User: The target is corrinoid adenosyltransferase from Psychrilyobacter.

Target sequence: MLKINYMIEAKGVIDELNCHLGKAAAMAKIDLPEVVEEVIEIQKNNFLVSYSLNNKTKITSKNISFLENKEKKYKEIVGKFDGFILQGGSLLGAEIHIARAVNRRLFRQVTYCSATGIHVDGVIFDYLNKLSNYLFILSKYINHRLGVEEIKVYGEQ

Starting minibinder sequence: MKSKIEQEKDGDNYKVTATVTDDHTGKTHTVTFTVPSNGKDLEFKAIEVDDPQGNDEVAVFAPQPGEDVYSGPAVALVWPDGTLEDLN

Here is the predicted structure of the unmutated complex.
């Protein structure tokens, strides 16, 4: 019986994620050069995720710590955030939000791989989860540095 | 998002109950689904995937007792509003 090949789907979503990050890096070269190298480093890590789905796992806790350290620094700079925002702000911030949304879909695709019996090491799930949180904070940091106010959406329900 | 997983073996199946609490609203939902044992002793565990925009989710895995959560397959996704995607 032919089934959806969730490994192929996951690899396709990783490529899509890296396309958006590549665009973000290109934009950042003009708008905020200081973040270019970390975005490219994440693209390299995402190649390792793709490789790891059907080979020896190449993602380690070091890749996660890289994101954690950046996230912590950016959280200190942007301060508290509460409620919800419209995903956007600067063009660069918006592009990072697109990458974040694609990464969340990637997490689900990798979860589907697991559901069909393909083993995925826990460090991959942990990395993708941390990447999602990091990209959210990065978008806020970018908007902060570029002086672009984010549109809030009923912060309380 | 907070989660609690309960399980009861019923013949060749597990009745799994996921209780999820949305940290942003405080609302709690309970969903129940069935997972075949396939002759295995299983211990269902949740991985909470938090999202600052409120699109949290919970992935439920079926490892064997004492094994790493990711050693078993994913069996469900649960959303803060109680939406269930049964992966069996």
């Amino acid at each position: 019986m032919l089934k959806i090949n969730y490994m192929i789907e996951a690899k396709g979503v990783i490529d899509e994620l890296n396309c958006h990050l590549g665009k973000a890096a290109a934009m950042a070269k003009i708008d905020l050069p200081e973040v270019v190298e970390e975005v490219i480093e994440i693209q390299k890590n995402n190649f390792l995720v793709s490789y790891s789905l059907n080979n020896k796992t190449k993602i380690t806790s070091k890749n996660i710590s890289f994101l954690e350290n950046k996230e912590k620094k950016y959280k200190e700079i942007v301060g508290k955030f509460d409620g919800f925002i419209l995903q956007g702000g600067s063009l660069l911030g918006a592009e990072i939000h697109i990458a974040r949304a694609v990464n969340r879909r990637l997490f689900r695709q990798v979860t589907y791989c697991s559901a069909t019996g393909i083993h995925v090491d826990g460090v991959i799930f942990d990395y993708l989860n941390k990447l999602s949180n990091y990209l959210f904070i990065l978008s806020k940091y970018i908007n902060h540095r570029l002086g672009v106010e984010e549109i809030k959406v009923y912060g309380e329900q | 998002m907070k989660s609690k997983i309960e399980q009861e073996k019923d013949g060749d199946n597990y009745k799994v109950t996921a209780t999820v609490t949305d940290d942003h609203t405080g609302k709690t939902h309970t969903v129940t689904f069935t997972v075949p044992s396939n002759g295995k002793d299983l211990e269902f565990k949740a991985i909470e995937v938090d999202d600052p925009q409120g699109n949290d989710e919970v992935a439920v895995f079926a490892p064997q007792p004492g094994e790493d959560v990711y050693s078993g397959p994913a069996v469900a996704l649960v959303w803060p509003d109680g939406t269930l995607e049964d992966l069996n």

Advisor: All the structures and binding effects discussed here are computed, and none has been measured.

User: The first step mutates the binder with p.Ala74Glu + p.Glu85Tyr. What happens?

Advisor: Predicted affinity is far lower, so the starting design stays. Loop residue Ala74 sits against target Thr111 and Ala115, its backbone hydrogen-bonded to Ser114, while strand residue Glu85 hydrogen-bonds to target Tyr112. The variant has no reliable pose, so crowding at position 74 is only a possible cause.

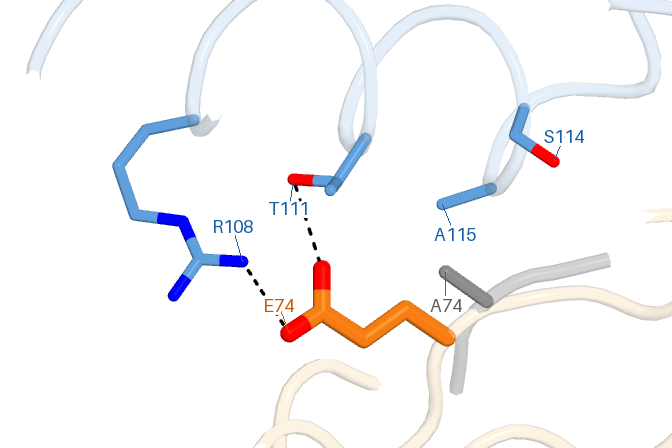
Binder p.Ala74Glu near target Thr111, Ser114 and Ala115, with the old side chain gray, the new one orange and target residues blue. Throughout, dashed lines are the polar contacts of just the one model drawn; only those that persist from model to model count as bonds in the text.

User: What about p.Gln53Tyr + p.Ala74Met?

Advisor: Computed binding goes down sharply, again without a dependable pose. The original Gln53, in a loop, hydrogen-bonds to the backbone of target Ile85 and touches Phe136. Tyrosine may not fit there, or methionine may overfill Ala74's place.

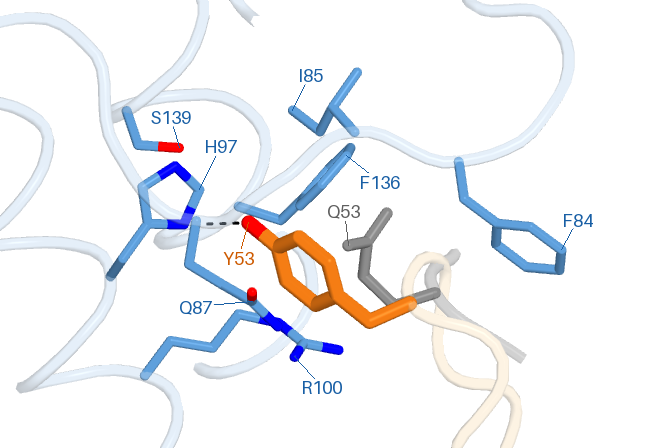
Binder p.Gln53Tyr near target Phe84, Ile85 and Phe136.

User: And p.Asn55Asp + p.Ala59Val?

Advisor: This ranks better and becomes the best design so far. Loop residue Asp55 keeps the backbone hydrogen bond to target Arg104 and adds salt bridges with Arg104 and Arg108. On a strand, Ala59 only grazed target Thr111, whereas valine rests against Phe107. Complementary charge and fuller hydrophobic packing could both help, despite some lost contact at binder Asp51 and Leu77.

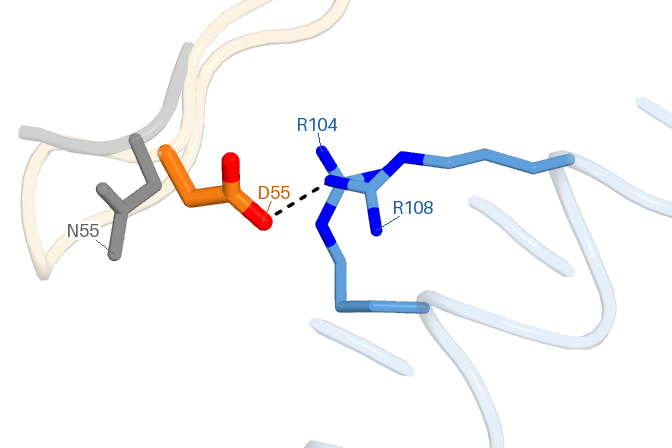
Binder p.Asn55Asp with target Arg104 and Arg108.

User: Building on that, what does p.Val49His + p.Asp51Gln do?

Advisor: Predicted affinity is about the same, and the pair is not kept. Strand residue 49 still touches target Phe107 and now reaches Asn129. In the loop, Gln51 gives up salt bridges with target Arg100 and Arg104, but lies against Arg104 and hydrogen-bonds to Asn129. Binder Asp50 gains a backbone hydrogen bond while Tyr70 loses its bond to target Asp126, so gains and losses may cancel.

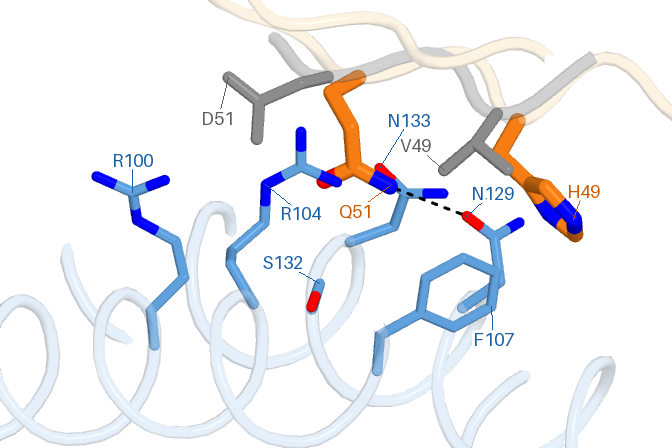
Binder p.Val49His + p.Asp51Gln near target Arg100, Arg104, Phe107 and Asn129.

User: How does p.Leu77Ile + p.Asn88Gln fare?

Advisor: It is predicted to strengthen binding, and both mutations carry forward. Strand residue Leu77 touched target Thr111 and Tyr112, while isoleucine touches only Thr111. Position 88 makes no lasting contact either way. The contacts don't explain the gain, though β-branched isoleucine generally suits strands.

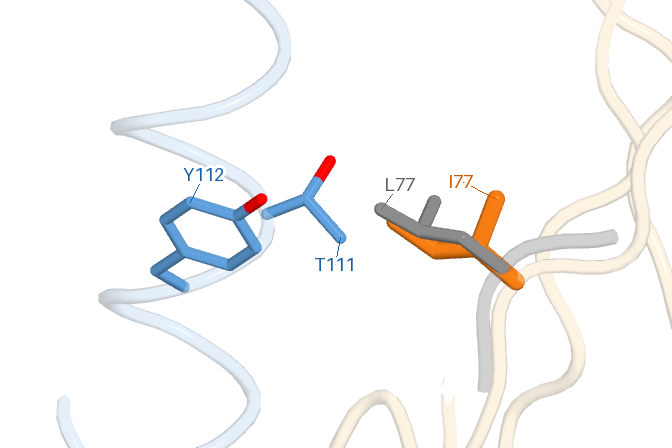
Binder p.Leu77Ile beside target Thr111 and Tyr112.

User: Next is p.Thr32Glu + p.Trp79Tyr.

Advisor: Computed binding goes up, making this the best design so far. Both are strand positions, and 32 has no steady target contact. Trp79 leaned on target Arg108, which tyrosine only brushes. Binder Glu57 now lies against Arg108 and Val59 against Thr111, so the smaller ring may let other residues settle.

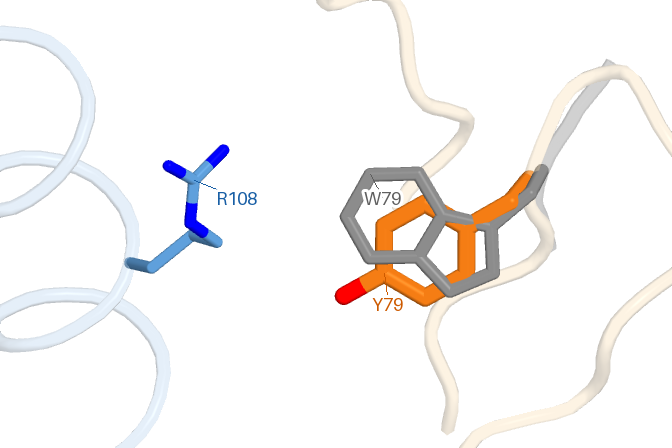
Binder p.Trp79Tyr beside target Arg108.

User: What comes of p.Asp50Tyr + p.Gly54Leu?

Advisor: The pair ranks far worse and cannot be placed confidently on the target. Asp50 only skimmed target Asn129 and Asn133, and Gly54 skimmed Phe84. Both belong to the binder loop carrying Gln53 and Asp55, which bulky replacements might distort, especially as glycine allows backbone angles that leucine disfavors.

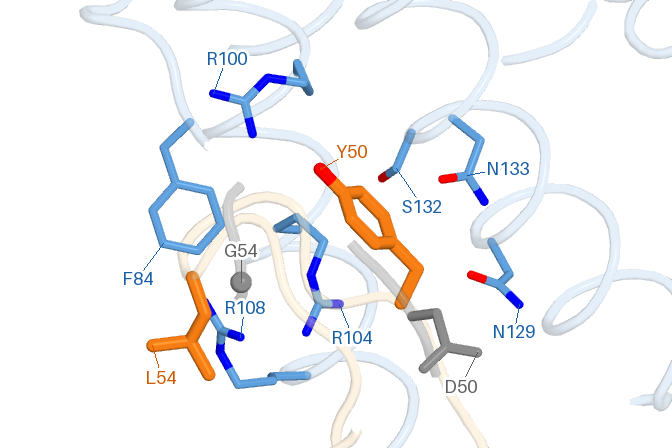
Binder p.Asp50Tyr + p.Gly54Leu, laid onto the earlier design's pose, near target Phe84, Asn129 and Asn133.

User: And p.Pro65Leu + p.Pro80Ala?

Advisor: Predicted affinity is lower. Neither loop position touches the target steadily, before or after. Yet binder Asp55 loses its salt bridges and Gln53 its contact with target Phe84, although Asp51 pairs with Arg104. Proline's rigidity may support the interface from a distance.

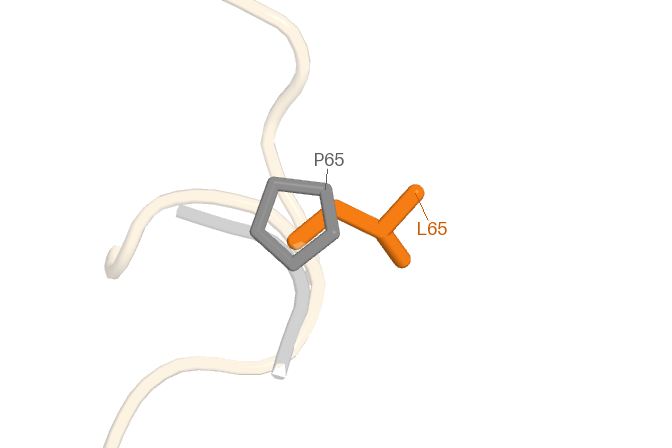
Binder p.Pro65Leu, with no target residue close enough to be drawn.

User: What is the effect of p.Gln53Asp + p.Pro73Ser?

Advisor: It is expected to reduce affinity greatly. Asp53 forms a salt bridge with target Arg100 and a hydrogen bond to Gln87, but loses the Ile85 backbone bond and Phe84 contact. Ser73 hydrogen-bonds to the backbone of target Ser114, which proline only grazed. These new bonds apparently cannot offset losing the glutamine, the loop proline, or both.

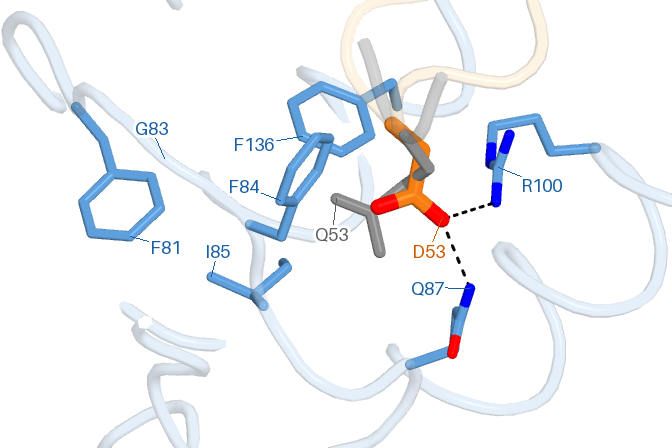
Binder p.Gln53Asp near target Phe84, Ile85, Gln87 and Arg100.

User: How about p.Asp55Ala + p.Leu87Val?

Advisor: That ranks worse. Ala55 retains the backbone hydrogen bond to target Arg104 but cannot form salt bridges, and binder Glu57 and Val59 lose some packing. Loop residue 87 still touches target Tyr112 and Ala115 as valine, making the missing charge the likelier cause.

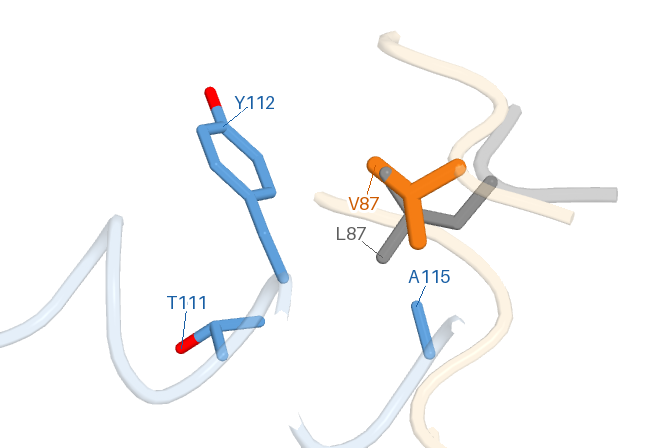
Binder p.Leu87Val near target Tyr112 and Ala115.

User: What does p.Gln53Glu + p.Val59Ile give?

Advisor: Computed binding drops a long way. Like aspartate, Glu53 turns to target Gln87 and Arg100, leaving Phe84 and Ile85. Glutamine's amide can donate a hydrogen bond and a carboxylate cannot, which may matter here. Ile59 adds target Phe107 to its Thr111 contact, but binder Asp55 loses its salt bridge with Arg108, and Glu57 its bridge with Arg104.

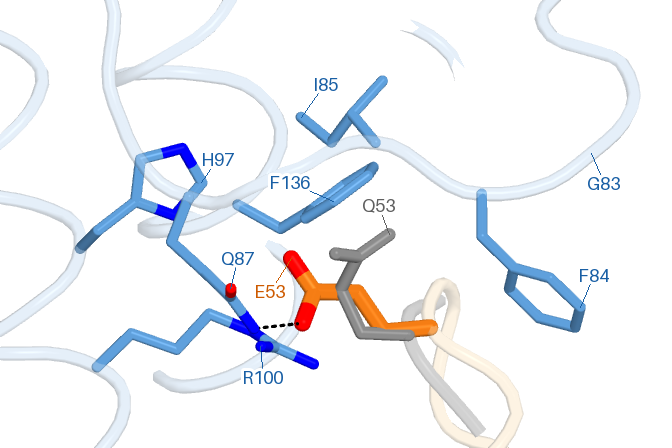
Binder p.Gln53Glu near target Ile85, Gln87 and Arg100.

User: And p.Gln53Thr + p.Glu57Lys?

Advisor: This is predicted to weaken binding. The shorter Thr53 keeps only the contact with target Phe136. Strand residue Glu57 formed salt bridges with target Arg104 and Arg108, whereas lysine puts a positive charge beside them. Repulsion and the lost Ile85 bond could each contribute.

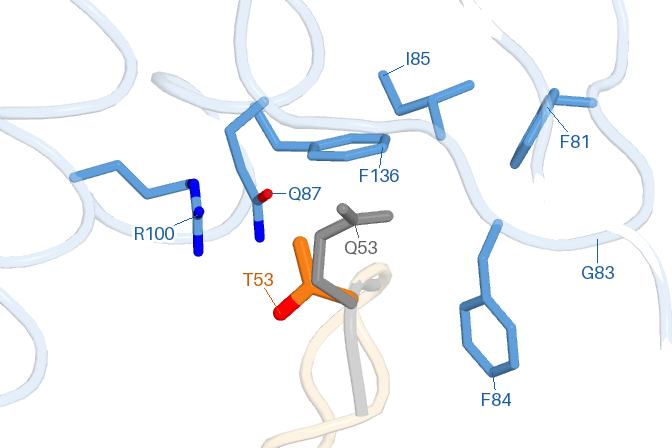
Binder p.Gln53Thr near target Phe84, Ile85 and Phe136.

User: What happens with p.Ala74Trp + p.Glu85Val?

Advisor: Predicted affinity is much lower, with no trustworthy pose. Valine cannot reproduce Glu85's hydrogen bond to target Tyr112. Tryptophan, like glutamate and methionine earlier, is far larger than Ala74, suggesting little room beside target Ser114 and Ala115, though each came with another mutation.

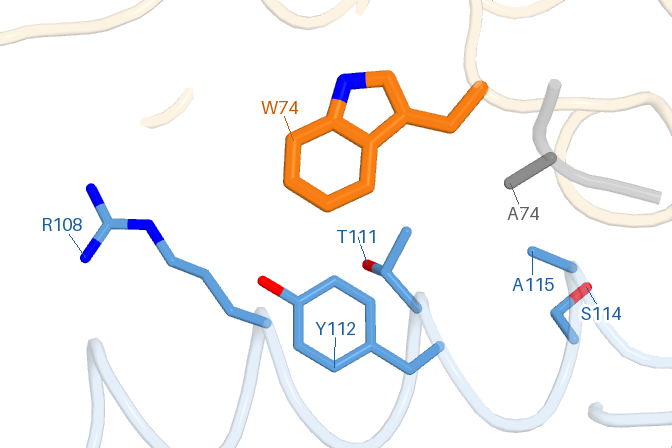
Binder p.Ala74Trp near target Thr111, Ser114 and Ala115.

User: Next comes p.Asp55Pro + p.Gln64Arg.

Advisor: Computed binding goes down. Loop position 64 has no steady target contact in either form. Pro55, like alanine, keeps the backbone hydrogen bond to target Arg104 but loses the salt bridges. Binder Asp51 again pairs with Arg104, seemingly without making up for the charge lost at 55.

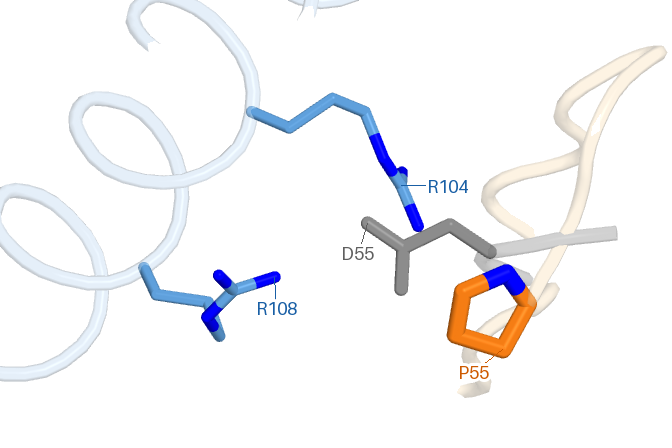
Binder p.Asp55Pro with target Arg104 and Arg108.

User: How does p.Tyr70Lys + p.Pro73Gln compare?

Advisor: It ranks much worse. Loop residue Tyr70 lies against target Gly122 and Phe125 and hydrogen-bonds to Asp126. Lysine keeps those neighbors and forms a salt bridge with Asp126, while Gln73 bonds to the backbone of target Ala115. However, binder Asp55 loses its salt bridges and Glu57 its bridge with Arg104, so these local gains may come with a poorer overall fit.

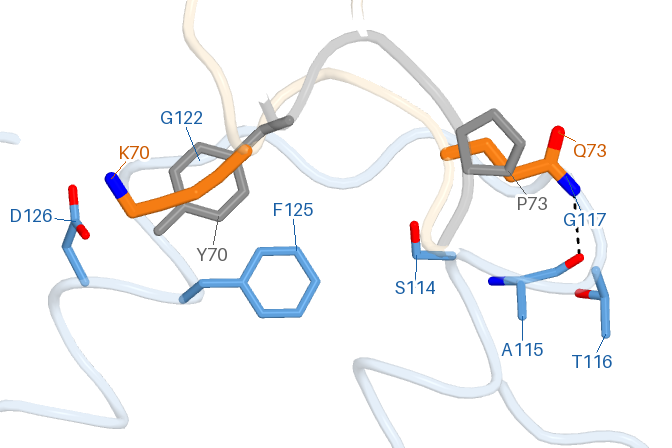
Binder p.Tyr70Lys + p.Pro73Gln near target Ala115, Phe125 and Asp126.

User: And p.Tyr70Trp + p.Glu85Ala?

Advisor: These are expected to reduce affinity substantially. Trp70 still covers target Gly122 and Phe125 but lacks the hydroxyl that bonded to Asp126. Ala85 no longer reaches target Tyr112. Either lost hydrogen bond could matter.

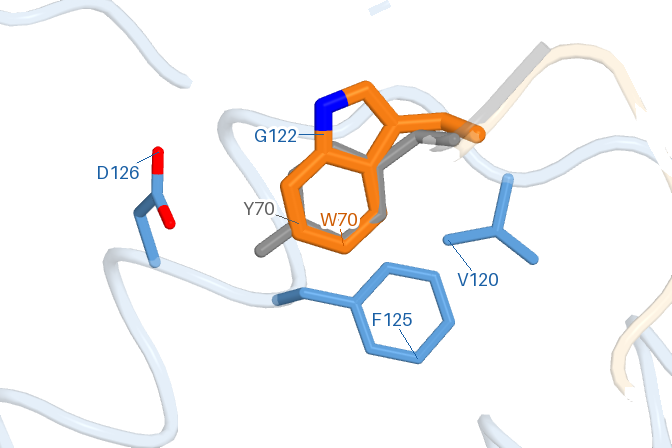
Binder p.Tyr70Trp near target Gly122, Phe125 and Asp126.

User: What about p.Glu48Leu + p.Phe61Leu?

Advisor: Predicted affinity is far lower. Both are strand positions, and 48 only brushes target Asn129 either way. Phe61 rested against target Phe125, whereas leucine merely grazes Ser114. Losing that aromatic pairing is a plausible cause, and binder Asp55 and Glu57 also lose salt bridges.

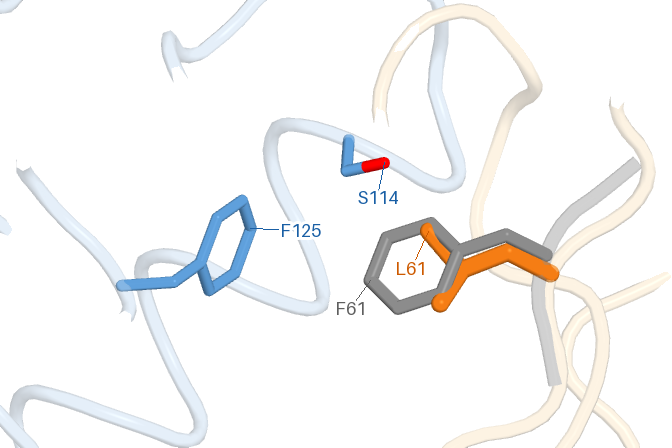
Binder p.Phe61Leu near target Ser114 and Phe125.

User: What does p.Ile47Val + p.Gln53Ile do?

Advisor: It ranks worse. Strand residue 47 loses its faint contact with target Phe107. Ile53 touches target Gln87, Arg100 and Phe136, but gives up Phe84 and the Ile85 backbone bond, which a hydrocarbon side chain cannot make.

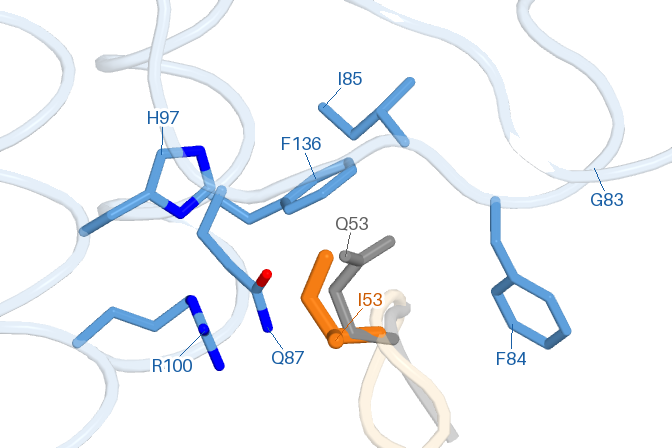
Binder p.Gln53Ile near target Ile85, Gln87, Arg100 and Phe136.

User: Which design is best overall?

Advisor: The one carrying p.Thr32Glu + p.Asn55Asp + p.Ala59Val + p.Leu77Ile + p.Trp79Tyr + p.Asn88Gln. It ranks far better than the start, and its predicted interface is confident.

Final sequence: MKSKIEQEKDGDNYKVTATVTDDHTGKTHTVEFTVPSNGKDLEFKAIEVDDPQGDDEVVVFAPQPGEDVYSGPAVAIVYPDGTLEDLQ

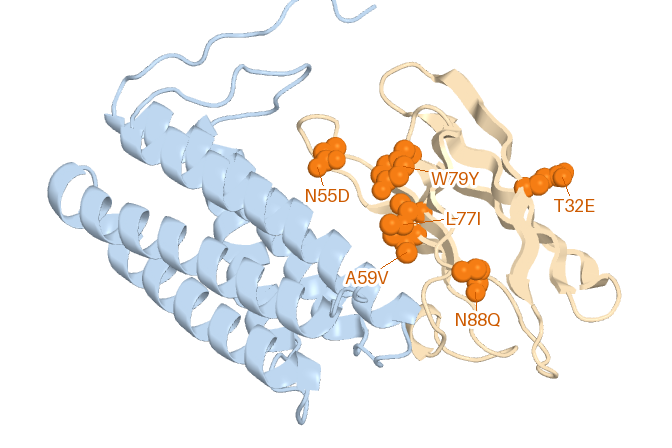
The final complex, with the target pale blue, the binder pale orange and side chains that differ from the start as orange spheres.

User: So what does this target want from a binder?

Advisor: The predictions favor acidic side chains facing its helical arginines: binder Asp55 and Glu57 at Arg104 and Arg108, and Asp51 at Arg100, though that position appears more tolerant. They favor glutamine at binder position 53, bonded to the target's Ile85 backbone and touching Phe84 and Phe136.

Around target Phe125, they favor aromatic binder residues Phe61 and Tyr70, with the tyrosine bonded to Asp126. Compact hydrophobic residues suit the neighboring surface: binder Val49 at Phe107, Val59 and Ile77 at Thr111, and Ala74 and Leu87 at Ala115. Binder Glu85 supplies a hydrogen bond to target Tyr112.

Since the mutations came in pairs, individual roles remain inferences. Still, the predictions argue against bulk at binder positions 50, 54 and 74, a neutral residue at 55, positive charge at 57, removing loop prolines, and trading Gln53's backbone partner for a new salt bridge.